# Designing a minibinder for a Barnesiella DUF551 protein

How should a binder meet a surface where greasy side chains lie among histidines, charges and exposed backbone? Covering the first is favorable, but polar groups that lose water need new partners. A site on the DUF551 domain-containing protein from Barnesiella sp. WM24 poses this problem.

Target sequence: MLTIAPNPQQPTQMGNEWIKVSECLPPMGARVLMCIKEPKMARQSIIIGKRIPHDTTDPNNPRWHWSQVVRDTDVTHWQRLPQLPNDNG

Starting 94-residue binder: GLEELKKLLPSMDPKKLKGVAERGVEYAENDELDSESMSNLVDSLYDVNEPAAEMLRMMFRFFDNFSPEEKKERIKQAKEFFILADKYVKEAEQ

A model of the two together, with the target as the first chain:
């Protein structure tokens, strides 16, 4: 669950960086920005998605995929969604 | 599209396809085909026939971004495919 708790000391988000999936994965089920590089495409795509469990599971070897019916190996980076706007300011 | 995917059915091992076809029909009959269930079905189909899995993935890639009408059409096409796959499996068992 994303926490909506703006930091009043940082009016612009500094350090919002893309995280390589090879270094760290987001929590299962958390909605994130996915950066997708398909081999035949000149440019990356950015889309909202999440890690989802496979609907057939082995408890000793749980499987998962990226959502949005993408090839998992094409997801290179992820980033937390930006904080929702609030009306305080 | 769907027509090319149908042409691959005879090349699939019906024993390997059975689970995917049954799950696909179940999701379709329950109105549960979406980006999550299709991600799971496509992944399972890779174990059966990679070209077919790639075609189905391309049909549903970035599904949540489709218009409502395009989502409906893609779900209809996937349902047709899984019904045909289930029929193929059942005919092979006779």
């Amino acid at each position: 669950m994303l926490t909506i708790a703006p930091n009043p000391q940082q009016p612009t988000q500094m350090g919002n960086e893309w995280i390589k999936v090879s270094e760290c994965l987001p929590p299962m089920g958390a909605r994130v920005l996915m950066c997708i590089k398909e081999p035949k495409m000149a440019r990356q795509s950015i889309i909202i998605g999440k890690r989802i469990p496979h609907d057939t599971t082995d408890p000793n070897n749980p499987r998962w995929h990226w959502s949005q019916v993408v090839r998992d190996t094409d997801v290179t980076h992820w980033q937390r969604l930006p904080q929702l706007p609030n009306d305080n300011g | 599209g769907l027509e090319e995917l149908k042409k691959l059915l005879p090349s699939m091992d019906p024993k390997k396809l059975k689970g995917v076809a049954e799950r696909g029909v179940e999701y379709a009959e329950n109105d549960e085909l979406d980006s999550e269930s299709m991600s799971n079905l496509v992944d399972s189909l890779y174990d059966v026939n990679e070209p077919a899995a790639e075609m189905l993935r391309m049909m549903f890639r970035f599904f949540d971004n489709f218009s409502p009408e395009e989502k409906k059409e893609r779900i209809k096409q996937a349902k047709e495919f899984f019904i045909l796959a289930d029929k193929y499996v059942k005919e092979a068992e006779q």

Every structure and binding outcome here is computed, not measured. Each mutant is compared with the parent sequence, the best design so far.

## Helices 3 and 4

Problem: Binder N40 in helix 3 hydrogen-bonds to target H65 and the D55 backbone. In helix 4, E54 pairs with target R71, while R57 pairs with target E38 and lies against V69, V70 and R71. What do N40→F, E54→W and R57→K do together?

Solution: Predicted affinity falls sharply, and no reliable complex emerges. Replacing polar partners with bulky rings may be responsible, but no swap is isolated.

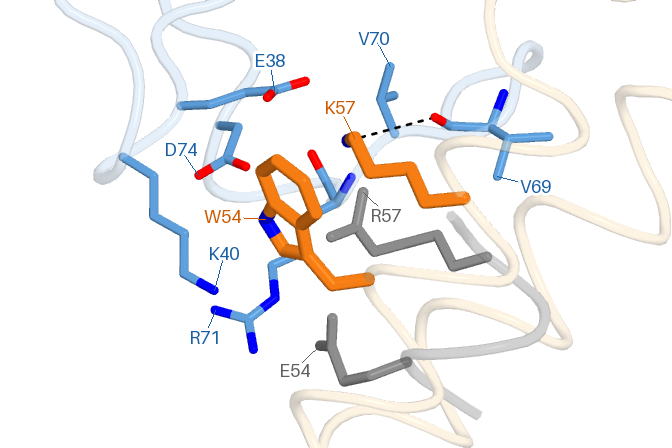
R57→K and E54→W near target E38, V69 and R71, with old side chains gray, new ones orange and target residues blue. Only one of the repeated predictions is pictured each time, with dashes for its possible hydrogen bonds; the discussion ignores those that don't recur across predictions.

Problem: In helix 3, E36 pairs with target K50, M38 grazes target V69, and D43 bonds with target H54 and R63. How do E36→L, M38→Y and D43→V fare?

Solution: Predicted affinity falls. The binder's placement becomes uncertain, possibly because both acids lose their salt bridges.

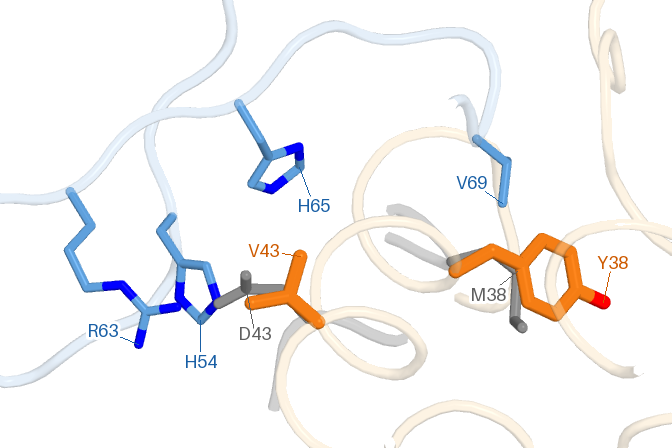
D43→V and M38→Y near target H54, R63 and V69.

## The loop after helix 4, and neighboring helices

Problem: Loop residue R61 pairs with target E38, and F62 covers target I36, S45, I47 and V70. P51 in helix 4 has no steady contact. What follows P51→K, R61→Y and F62→L?

Solution: Predicted affinity rises, and this mutant becomes the parent sequence. Y61 rests on target E38 and V70 and hydrogen-bonds to D74. L62 packs only against target I47, keeping a backbone bond to Q68. Either loop swap could improve the fit.

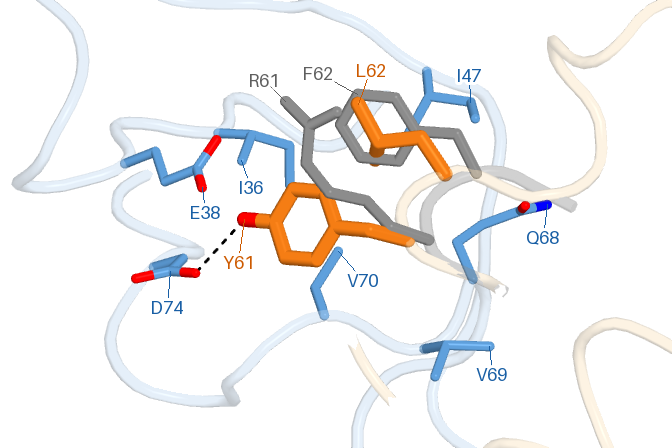
F62→L and R61→Y near target E38, I47, V70 and D74.

Problem: R23 in helix 2 lies against target D55 and T56, forming a salt bridge with the former. What does R23→F do?

Solution: Predicted affinity drops steeply, leaving no dependable pose. A ring cannot replace the charge pair, which probably helps position this parent.

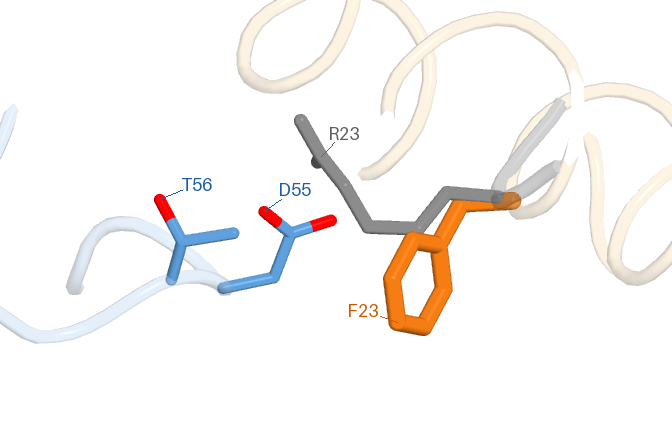
R23→F laid onto the parent's pose, near target D55 and T56.

Problem: S35 in helix 3 touches target Q68, K51 has no steady partner, and Y61 meets target E38, V70 and D74. What about S35→T with the reversals K51→P and Y61→R?

Solution: The mutant's predicted affinity falls. T35 still touches target Q68, while R61 regains its salt bridge but gives up target V70 and D74. Tyrosine's combination of ring and hydroxyl plausibly fits better, though the other swaps may contribute.

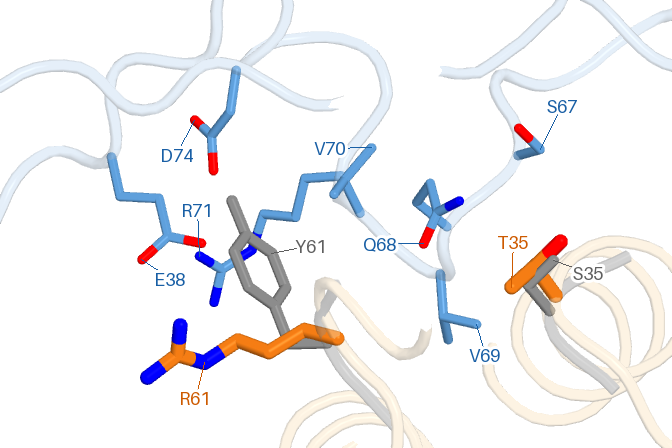
Y61→R and S35→T near target E38, Q68, V70 and D74.

Problem: The side chain of binder L62 rests on target I47. What happens with L62→F alone?

Solution: Predicted affinity falls sharply. F62 again reaches target I36, S45 and V70, but binder Y61 trades its hydrogen bond to target D74 for one to E38. The larger ring may displace its neighbor, so more contact need not mean a better fit.

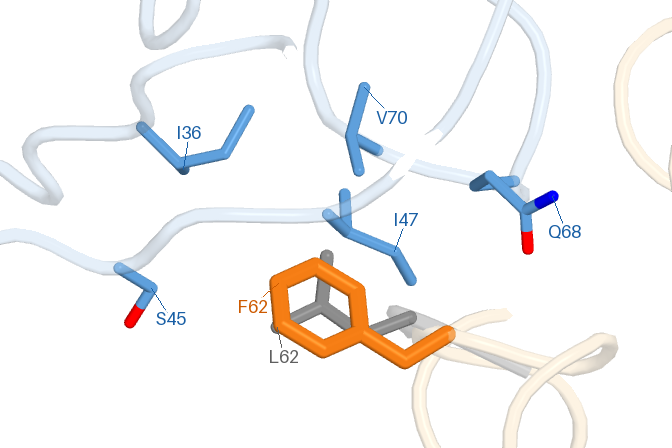
L62→F near target I36, S45, I47 and V70.

## Helix 3 and the target's histidines

Problem: D47 in helix 3 only brushes target R63. Does D47→Q matter?

Solution: A large fall in predicted affinity follows. Q47 finds no steady partner, and binder N65 leaves target I47. The contacts hardly explain the size, though losing longer-range attraction to the arginine could contribute.

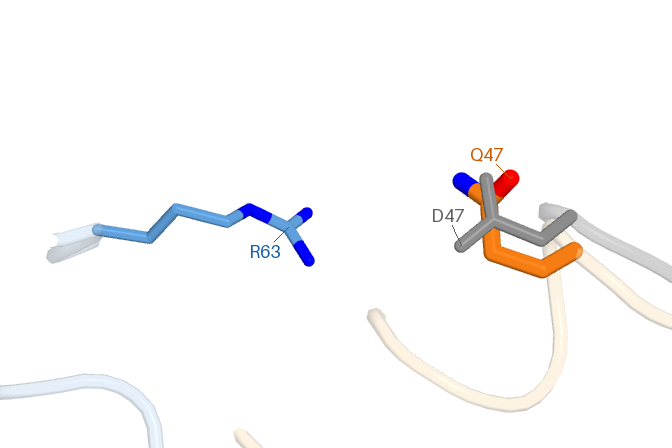
D47→Q near target R63.

Problem: K18 in helix 2 lacks a steady contact, S35 touches target Q68, and N40 nestles among target H54, D55 and H65. What comes of K18→R, S35→T and N40→H?

Solution: Predicted affinity falls steeply, and the binder cannot be placed reliably. Both mutants with a ring at position 40 behave this way, suggesting crowding without proving it.

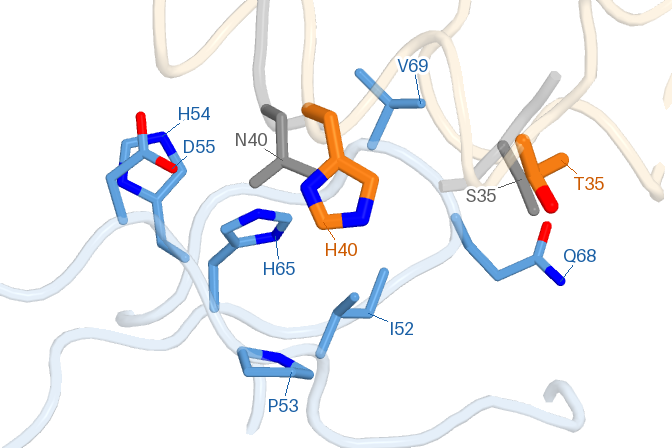
N40→H and S35→T near target H54, D55, H65 and Q68.

Problem: Binder D43 hydrogen-bonds to target H54 and forms a salt bridge with R63. How does D43→N, similar in shape but uncharged, compare?

Solution: Predicted affinity rises, and the swap is carried forward. N43 settles against target H65, while binder E36 and S39 gain hydrogen bonds to the backbone of target S67 and W66, respectively. A neutral residue apparently lets the helix seat better.

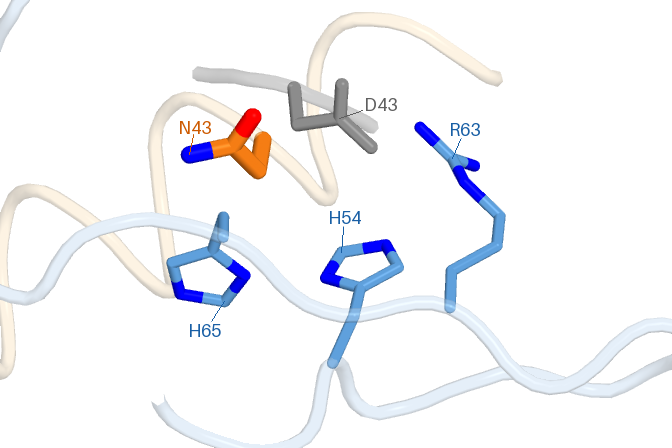
D43→N near target H54, R63 and H65.

Problem: S39 in helix 3 bonds to the backbone of target W66 and Q68, N43 touches target H65, and L62 touches target I47. What do S39→P, N43→G and L62→Y bring?

Solution: They bring a sharp fall in predicted affinity. P39 packs against the target but lacks serine's hydroxyl, G43 bonds to target R63 through its backbone, and Y62 spreads over the same residues as phenylalanine. Proline and glycine may also destabilize the helix.

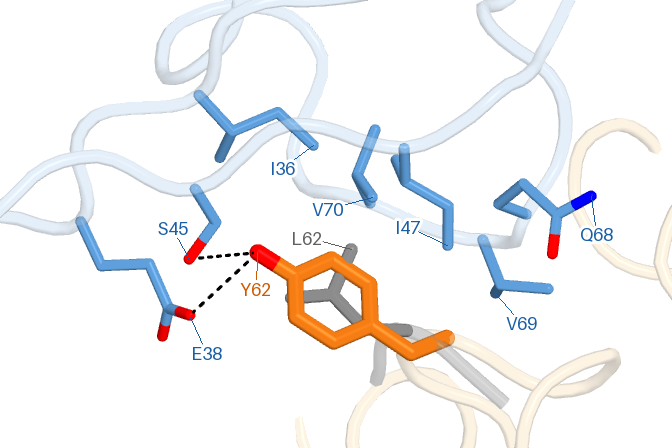
L62→Y near target I36, S45, I47 and V70.

Problem: Binder N43 leans on target H65, nearby Y46 has no steady contact, and M58 in helix 4 grazes target R71. What is the effect of N43→F, Y46→G and M58→A?

Solution: Predicted affinity rises, so all three enter the parent sequence. F43 lies against target H54, R63 and H65, whereas G46 and A58 make no steady contact. Aromatic rings pack well with flat histidine and arginine groups, making F43 a likely, though unisolated, contributor. Binder R23 loses its salt bridge, which now appears dispensable.

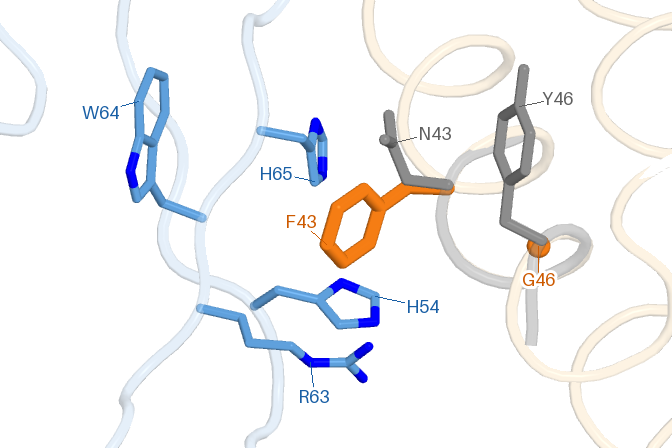
N43→F and Y46→G near target H54, R63 and H65.

## Helix 2 and the surrounding scaffold

Problem: E29 in helix 2, E50 in helix 4 and loop residue F66 make no lasting target contact. What do E29→K, E50→P and F66→L change?

Solution: Predicted affinity holds about level, and the parent sequence stays. The new residues find no partners either, and binder L62 adds contact with target I36 without evident benefit.

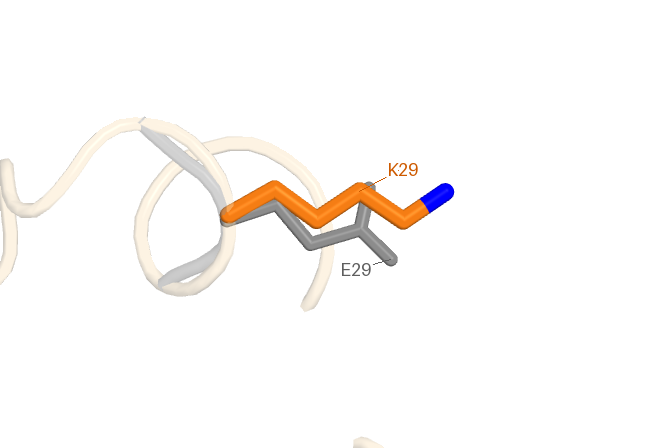
E29→K, with no target residue close enough to draw.

Problem: Binder E29 has no target partner. What does the charge reversal E29→K do alone?

Solution: Predicted affinity is essentially unchanged, and the swap is not kept. K29 is probably too distant for its charge to matter.

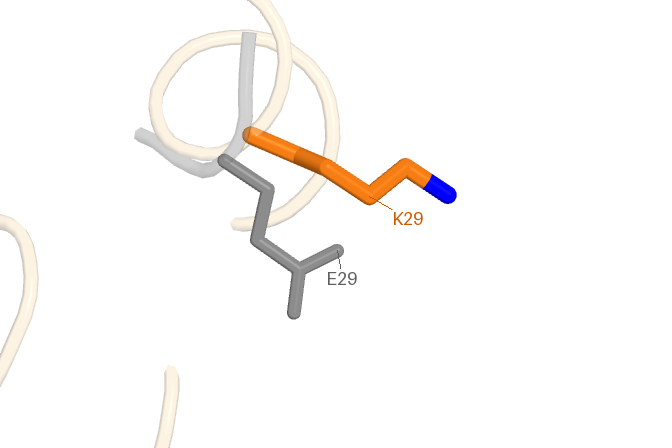
E29→K alone, with no target residue nearby.

Problem: L84 in helix 5 sits away from the target. How does L84→A fare?

Solution: The parent sequence stands, with predicted affinity about the same. A84 also makes no contact, suggesting that the interface does not need bulk here.

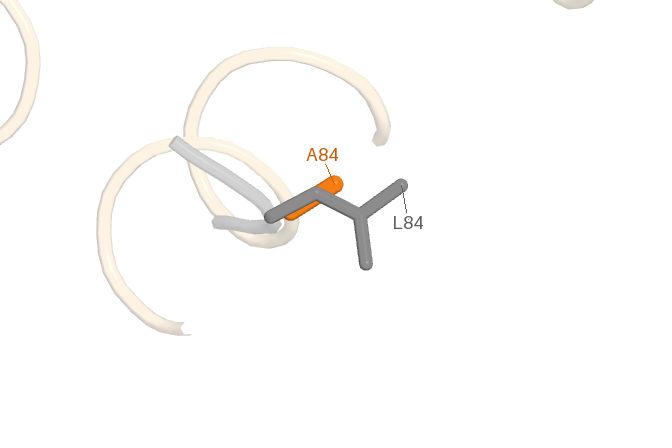
L84→A, with no target residue nearby.

Problem: E26 and Y27 in helix 2 lack steady contacts in this parent, and N40 now only skims target H54 and H65. What about E26→R, Y27→K and N40→S?

Solution: Predicted affinity scarcely moves, and the parent sequence remains. S40 skims the same histidines, so a small polar residue seems tolerated.

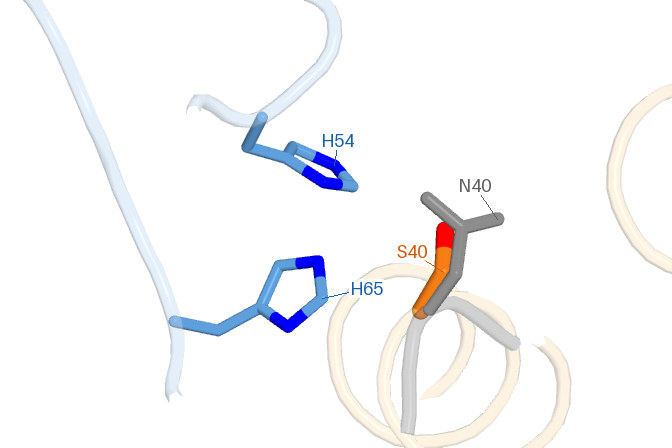
N40→S near target H54 and H65.

## The target stretch from R63 to R71

Problem: Binder S39 hydrogen-bonds to target H65, W66 and Q68, R57 bonds to the backbone of target V70, and L62 touches target I47. What follows S39→P, R57→M and L62→M?

Solution: Predicted affinity drops sharply. P39 and M57 still touch the target but lose those hydrogen bonds, and M62 extends to target I36 and S45. Packing probably cannot replace the polar bonds, although the swaps' effects cannot be separated.

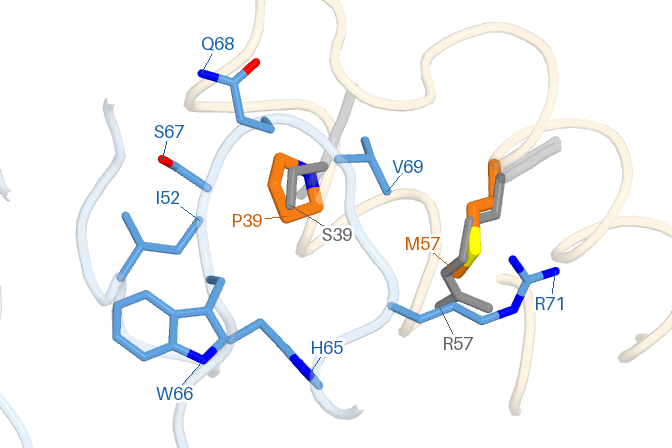
S39→P and R57→M near target H65, S67, V69 and R71.

Problem: Binder D47 now forms a salt bridge with target R63. What does D47→N do?

Solution: Predicted affinity falls. N47 only grazes the arginine, and binder S39 and R57 lose hydrogen bonds to target H65 and V70, respectively. Both amides tried here lose to aspartate, suggesting that the charge matters.

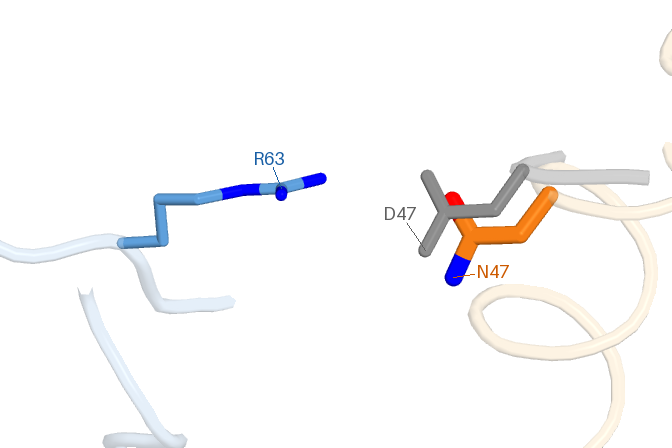
D47→N near target R63.

## What this target wants

The best design carries N43→F, Y46→G, P51→K, M58→A, R61→Y and F62→L, with position 43 reached by way of D43→N. Its predicted affinity is far above the start's, and its interface is confidently modelled.

Final sequence: GLEELKKLLPSMDPKKLKGVAERGVEYAENDELDSESMSNLVFSLGDVNEKAAEMLRAMFYLFDNFSPEEKKERIKQAKEFFILADKYVKEAEQ

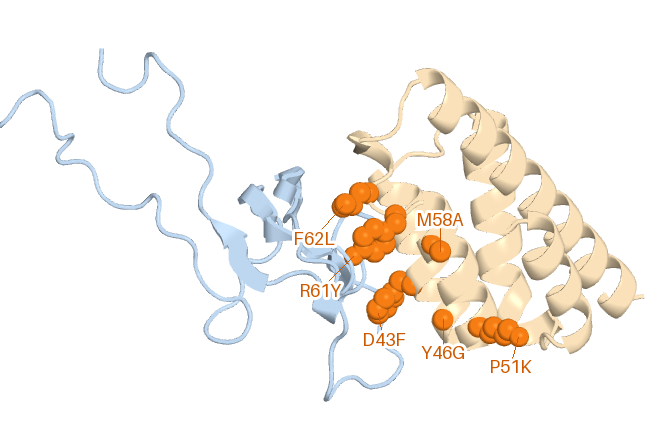
The final complex, target pale blue and binder pale orange, with side chains that differ from the start as orange spheres.

On helix 3, the predictions favor a small hydrogen-bonding serine at 39, an aromatic ring at 43 against target H54, R63 and H65, and an acid at 47 facing that arginine. Binder S35, E36 and D64 add hydrogen bonds to target S67 and Q68.

In helix 4 and the following loop, they favor arginine at 57 bonding to the target backbone, tyrosine at 61 reaching target D74, and leucine at 62 on target I47, while binder F60 covers target V69.

They disfavor neutralizing position 47 or placing phenylalanine at 62. Less certainly, because the swaps come in combinations, they also disfavor proline at 39, rings at 40, and tyrosine or methionine at 62.